Side-chain replacements in a nanobody against a DUF1905 protein

The target was a DUF1905 domain-containing protein from Alphaproteobacteria: MAEGFTFTARILRKEAFLPRYVVVKPEFVLGRTGSFAALVSLNGSAPFARTVHPWGKGSEAFFFNLTEPQCRKAGVDTGSVCEVRVEPLDR

The starting binder was a nanobody: QVQLQESGGGLVQAGGSLRLSCAASGRTFDIAITGWFRQAPGKEREFVAAISVDSGSTKYVDSVKGRFTISRDNSKNTVYLEMNSLKPEDTAVYYCGATDYNSERLDSPFAYAYWGQGTQVTVSS

The site combined a target loop running from Lys14 to Pro19, strands bearing Arg50, Thr51, His53, Phe63 and Asn65, and a helix bearing Glu68. All three of the nanobody's binding loops, CDR1 to CDR3, touched it. Numbering is sequential along each chain rather than by an antibody scheme, and every replacement was in the binder. All structures and outcomes here were computed, not measured.

Round 1. The replacements were phenylalanine 29 to histidine in CDR1 and serine 52 to lysine in CDR2. Phe29 had packed on target Ala49 and Arg50, and Ser52 had hydrogen-bonded to the backbone of target Phe17. The predicted verdict was a large impairment. No reliable pose emerged; a long, charged lysine may have fitted poorly beside that backbone.

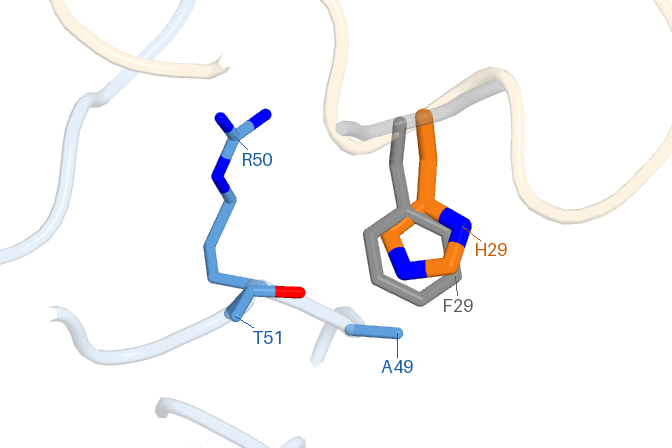
Phenylalanine 29 to histidine, overlaid on the earlier pose near Ala49, Arg50 and Thr51, with the old side chain gray, the new one orange and target residues blue. In every panel, a dashed line is a polar contact in that particular model; a bond that most other predictions lack is treated as absent in the text.

Round 2. Next came isoleucine 33 to methionine in CDR1 and lysine 59 to tyrosine in CDR2. Both old residues had rested against target Phe17. Once these were introduced, the modelled interaction weakened sharply. The binder could not be placed with confidence, perhaps because the pocket around that ring depended on shape as well as hydrophobicity.

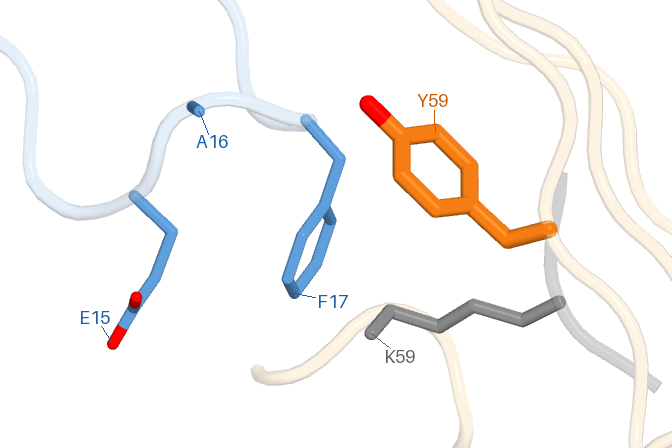
Lysine 59 to tyrosine, with target Glu15, Ala16 and Phe17.

Round 3. This round paired alanine 32 to arginine with aspartate 54 to arginine. Ala32 had grazed target Pro19 and Asn65, while Asp54 had packed on target Thr67 and Glu68 and hydrogen-bonded to the latter's backbone. The pair appeared highly detrimental to predicted binding. The pose was uncertain, and two bulky cations may have crowded the site.

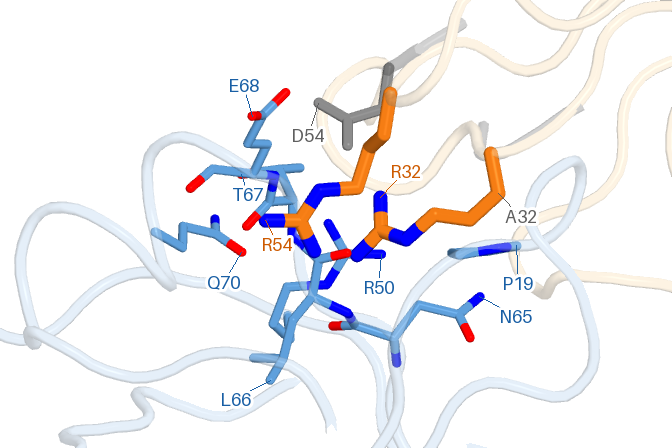
Aspartate 54 to arginine and alanine 32 to arginine, overlaid on the earlier pose near target Pro19, Asn65, Thr67 and Glu68.

Round 4. The edits were arginine 27 to leucine, at a residue hydrogen-bonded to target Thr51, and aspartate 54 to glutamate, at the helix contact. The computed verdict was severe impairment, with no dependable pose. Leucine's side chain cannot hydrogen-bond, and glutamate holds its charge one carbon farther out; either could have mattered.

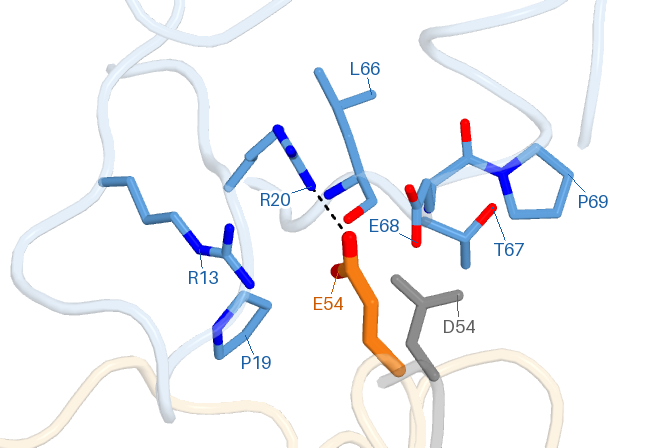
Aspartate 54 to glutamate, with target Thr67, Glu68 and Pro69.

Round 5. Aspartate 30 to glycine accompanied asparagine 102 to serine in CDR3. Asp30 had hydrogen-bonded to target Thr51, and Asn102 to target Lys14, Pro19 and Asn65. With both introduced, the predicted interaction weakened greatly. No trustworthy complex formed, plausibly because the smaller residues could not reach those partners.

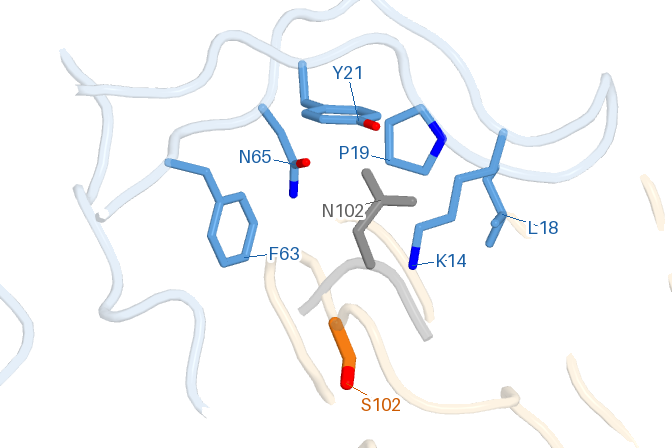
Asparagine 102 to serine, with target Lys14, Pro19, Phe63 and Asn65.

Round 6. The helix contact and the CDR3 network were varied together, through aspartate 54 to histidine and asparagine 102 to glutamine. This appeared plainly detrimental to modelled binding. His54 packed on target Pro19 and Thr67 but lacked the bond to the Glu68 backbone. Gln102 kept its bonds to target Pro19 and Asn65 and reached Tyr21 and Trp55, but lost Lys14. The added packing apparently did not repay the missing bonds.

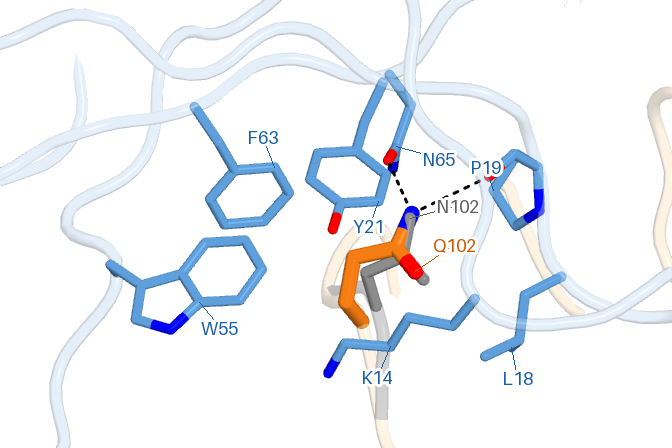
Asparagine 102 to glutamine, with target Lys14, Pro19, Tyr21, Trp55 and Asn65.

Round 7. The sole replacement was serine 52 to asparagine, where serine had packed on target Phe17 and bonded to its backbone. The predicted verdict was improvement, and this became the running best. Asn52 kept the hydrogen bond but lost the packing, and binder Asn102 stopped packing on target Pro19. These contacts did not explain the gain.

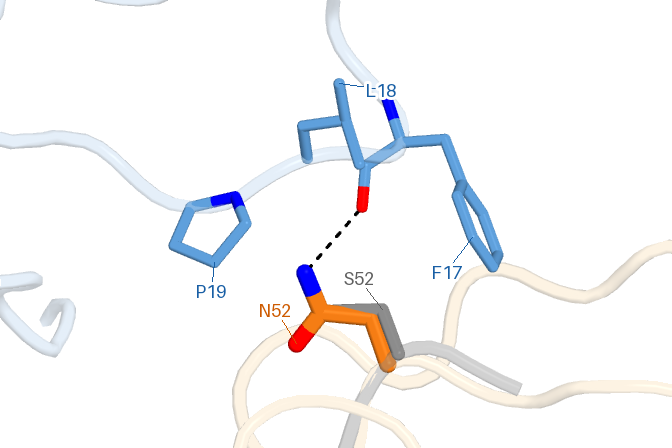
Serine 52 to asparagine, with target Phe17, Leu18 and Pro19.

Round 8. Isoleucine 33 to aspartate was tried with threonine 58 to isoleucine. Ile33 had packed on target Phe17, which Thr58 only brushed. Once they were introduced, the computed interaction weakened markedly, leaving no credible pose. Burying a carboxylate against an aromatic ring was a likely cost, though it was not tested alone.

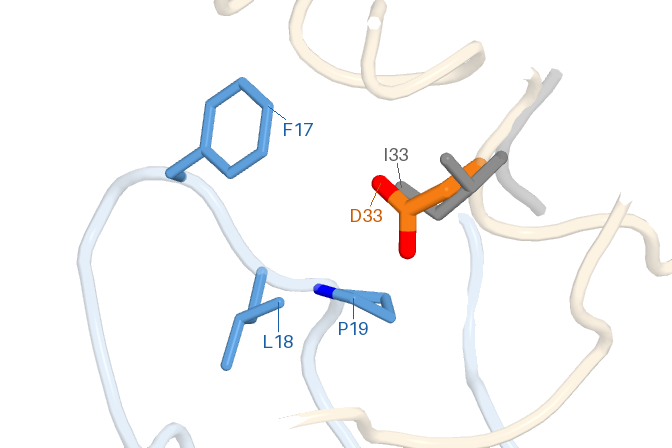
Isoleucine 33 to aspartate, with target Phe17, Leu18 and Pro19.

Round 9. CDR3 received aspartate 100 to asparagine and serine 103 to tyrosine. Asp100 had formed a salt bridge with target Arg50 and hydrogen bonds to His53 and Asn65; Ser103 had skimmed target Leu18. The pair appeared very detrimental to predicted binding. Tyr103 packed on target Lys14, Trp55 and Lys57, but Asn100 lost the salt bridge and one bond to Asn65, and binder Phe29 left target Ala49 and its bond to Arg50. The missing charge probably loosened the hold on Arg50.

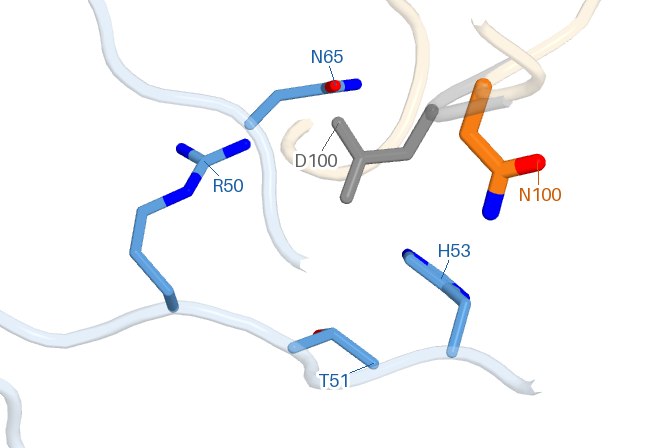
Aspartate 100 to asparagine, with target Arg50, His53 and Asn65.

Round 10. CDR2 received serine 57 to arginine and threonine 58 to methionine. Ser57 had packed on target Phe17, with Thr58 at the fringe. The modelled verdict was essentially no change, so the running best stood. Arg57 added packing and a backbone bond at target Ala16 but lay near target Arg13, whose like charge may have cancelled the benefit. Met58 remained peripheral.

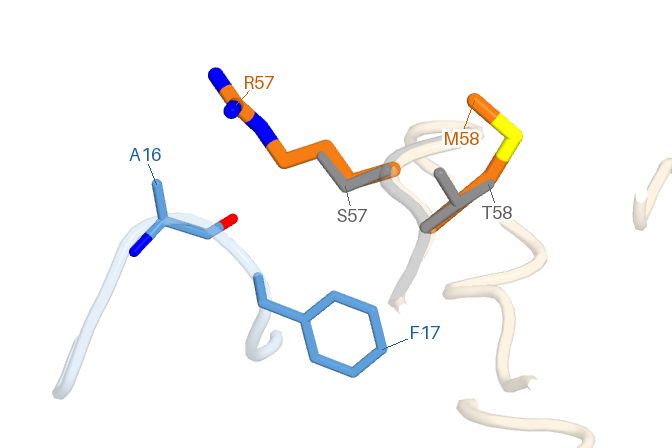
Serine 57 to arginine and threonine 58 to methionine, with target Ala16 and Phe17.

Round 11. The replacements were lysine 59 to leucine, beside target Phe17, and aspartate 100 to leucine, at the bridge to target Arg50. With these in place, the predicted interaction weakened substantially. Leu59 still packed on Phe17. Leu100 kept its packing on target His53 and its backbone bond to Asn65, but lost every polar side-chain contact, the likelier source of the damage.

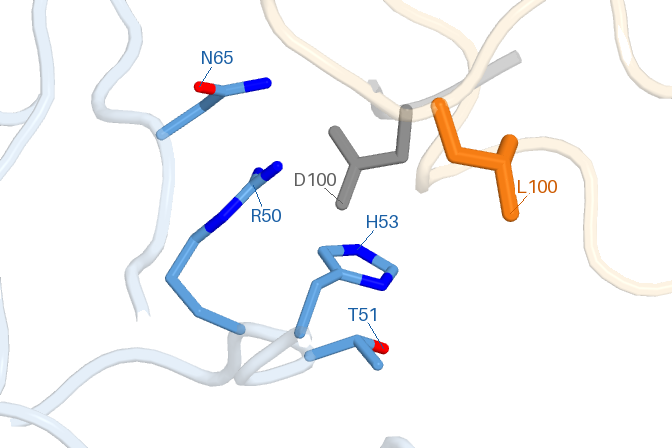
Aspartate 100 to leucine, with target Arg50, His53 and Asn65.

Round 12. Glutamate 104 to serine altered a CDR3 residue that had formed a salt bridge with target Lys14. It appeared roughly inconsequential for computed binding and was not kept. Ser104 only grazed target Glu15 and Leu18. The lost bridge evidently contributed little, perhaps because water competed for both charges.

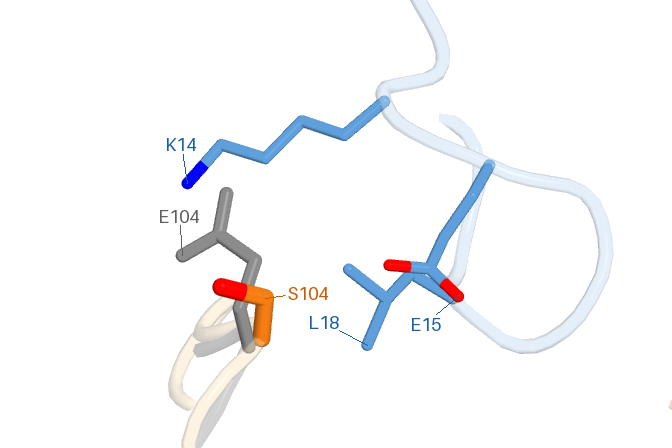
Glutamate 104 to serine, with target Lys14, Glu15 and Leu18.

Round 13. Tyrosine 101 to glutamine came with leucine 106 to proline, both in CDR3. Tyr101 had packed on target His53, and Leu106 on target Phe17. The predicted verdict was improvement, and both entered the running best. Gln101 made only glancing contacts, while Pro106 still packed on Phe17. Proline may have steadied the loop, but the contacts offered no explanation and neither edit was isolated.

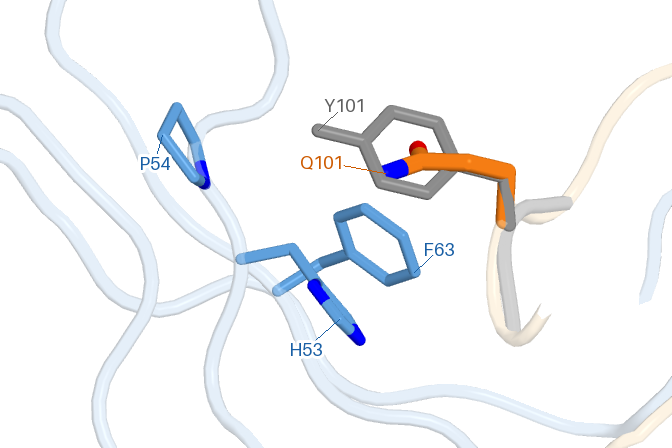
Tyrosine 101 to glutamine, with target His53, Pro54 and Phe63.

Round 14. The edits were phenylalanine 29 to leucine, beside target Ala49 and Arg50, and serine 57 to isoleucine, beside target Phe17. Once they were introduced, the modelled interaction strengthened, and both were carried forward. Leu29 gave up Ala49 but kept its packing and backbone bond at Arg50. Ile57 covered target Ala16 as well as Phe17, and binder Lys59 gained a salt bridge to target Glu15. A snugger fit around that loop may have helped, although the credit belonged to the pair.

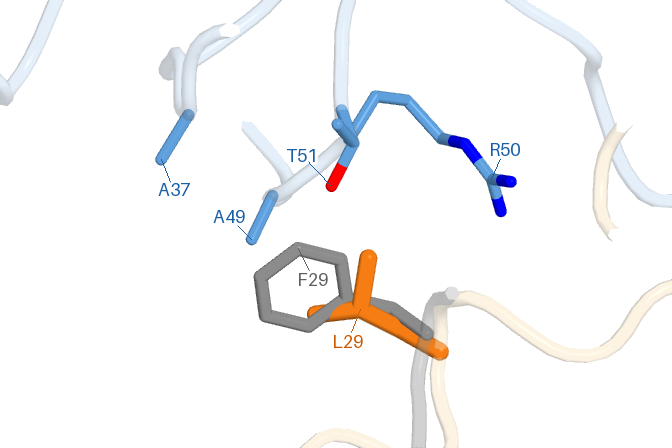
Phenylalanine 29 to leucine, with target Ala49, Arg50 and Thr51.

Round 15. Leucine 29 to phenylalanine restored the original residue at target Arg50, alongside aspartate 54 to lysine. Asp54 had bonded to the backbone of target Glu68 while lying near its negative side chain. The combination appeared strongly detrimental to predicted binding, and the pose became unreliable. Since Phe29 had been tolerated earlier, suspicion fell on Lys54: the backbone bond probably mattered more than complementing the charge.

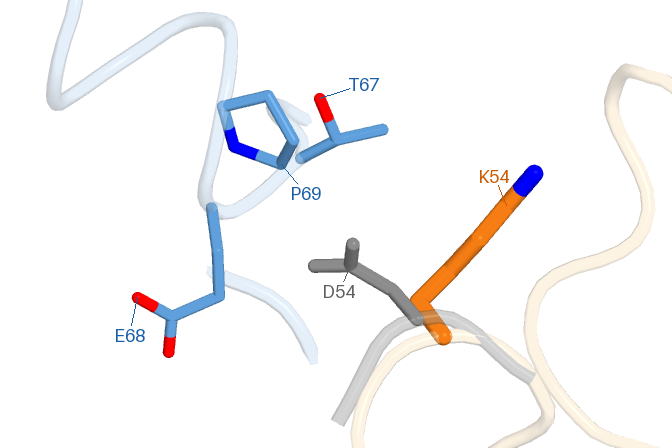
Aspartate 54 to lysine, with target Thr67, Glu68 and Pro69.

Round 16. This round combined aspartate 100 to glycine with glutamate 104 to aspartate. Asp100 had bridged to target Arg50, whereas Glu104 by now only brushed target Lys57. The computed verdict was a large impairment. Gly100 retained just its backbone bond to target Asn65, and binder Leu29 stopped packing on Arg50. Asp104 formed a salt bridge with target Lys14, apparently a poor substitute.

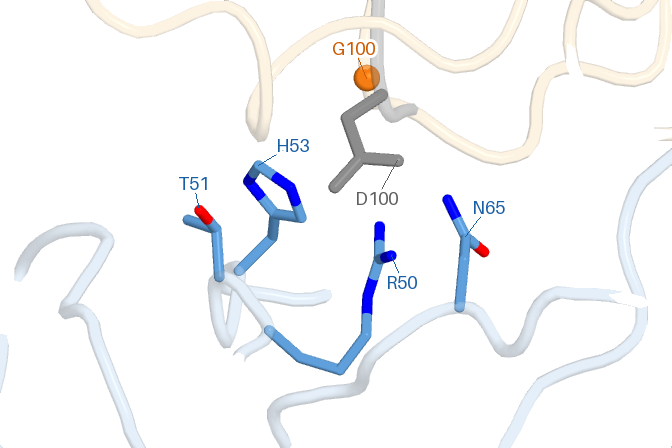
Aspartate 100 to glycine, with target Arg50, His53 and Asn65.

Round 17. Isoleucine 33 to serine, against target Phe17, was joined by aspartate 54 to asparagine, against target Thr67 and Glu68. With both introduced, the predicted interaction weakened steeply, and no convincing placement remained. Serine offered little nonpolar surface, and a neutral amide may have been a weaker partner for the helix backbone.

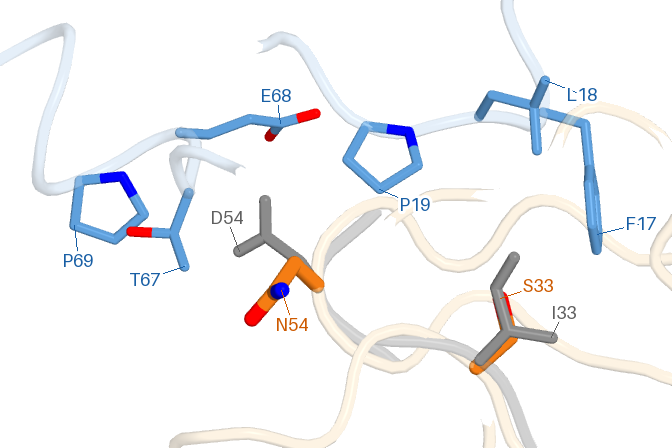
Aspartate 54 to asparagine and isoleucine 33 to serine, overlaid on the earlier pose near target Phe17, Thr67 and Glu68.

Round 18. The replacements were aspartate 30 to tyrosine and asparagine 102 to tryptophan. Asp30 had bonded to target Thr51, and Asn102 to target Lys14, Pro19 and Asn65. They appeared heavily detrimental to modelled binding. Tyr30 packed on target Arg50 and Asn65, and Trp102 on a patch including target Trp55 and Phe63, but all those hydrogen bonds vanished. Binder Arg27 and Leu29 also lost their holds, suggesting that the added bulk displaced CDR1.

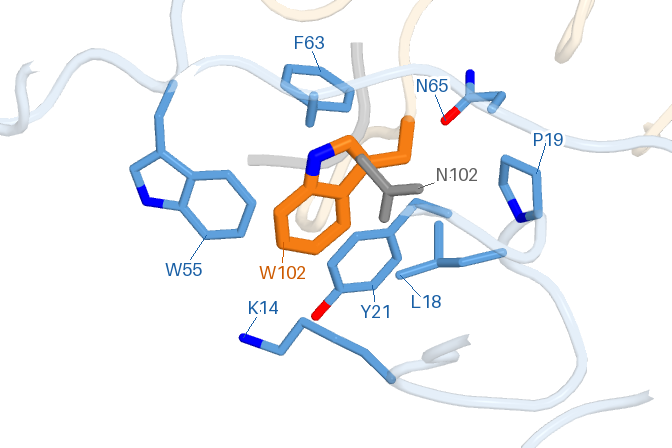
Asparagine 102 to tryptophan, with target Lys14, Pro19, Trp55, Phe63 and Asn65.

The best design overall came from round 14 and carried Leu29, Asn52, Ile57, Gln101 and Pro106. Its interface was confidently modelled, and its predicted binding was far better than the start's: QVQLQESGGGLVQAGGSLRLSCAASGRTLDIAITGWFRQAPGKEREFVAAINVDSGITKYVDSVKGRFTISRDNSKNTVYLEMNSLKPEDTAVYYCGATDQNSERPDSPFAYAYWGQGTQVTVSS

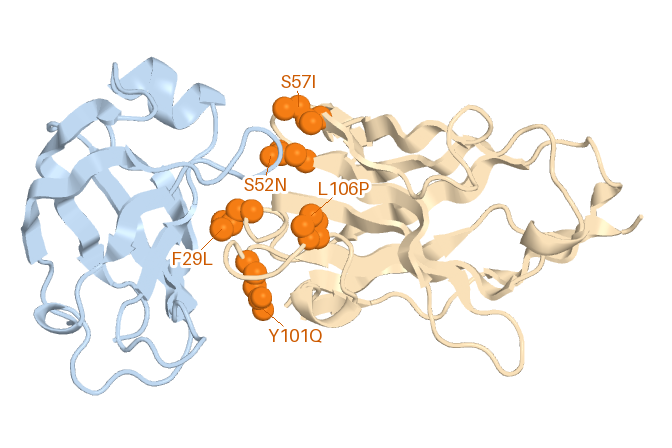
The final complex, with the target pale blue, the binder pale orange and the changed side chains as orange spheres.

The predictions favored a largely nonpolar pocket around target Phe17, lined by binder Ile33, Ala50, Ile57, Pro106 and Lys59, with Asn52 bonding to the target backbone. They also favored short polar side chains at the anchors: Asp100 for target Arg50, His53 and Asn65; Asn102 for target Pro19 and Asn65; and Asp54 for the backbone of target Glu68. In CDR1, Arg27 and Asp30 held target Thr51, while Leu29 lay against Arg50. Binder position 104 tolerated losing its charge.

Every variant that replaced Ile33, Asp30, Asp54, Asp100 or Asn102 fared worse in the models, although each carried a second edit. The changes to avoid, on that evidence, were polar residues at position 33, loss of the charge at 100, cations at 54, and extra bulk bought at the cost of hydrogen bonds.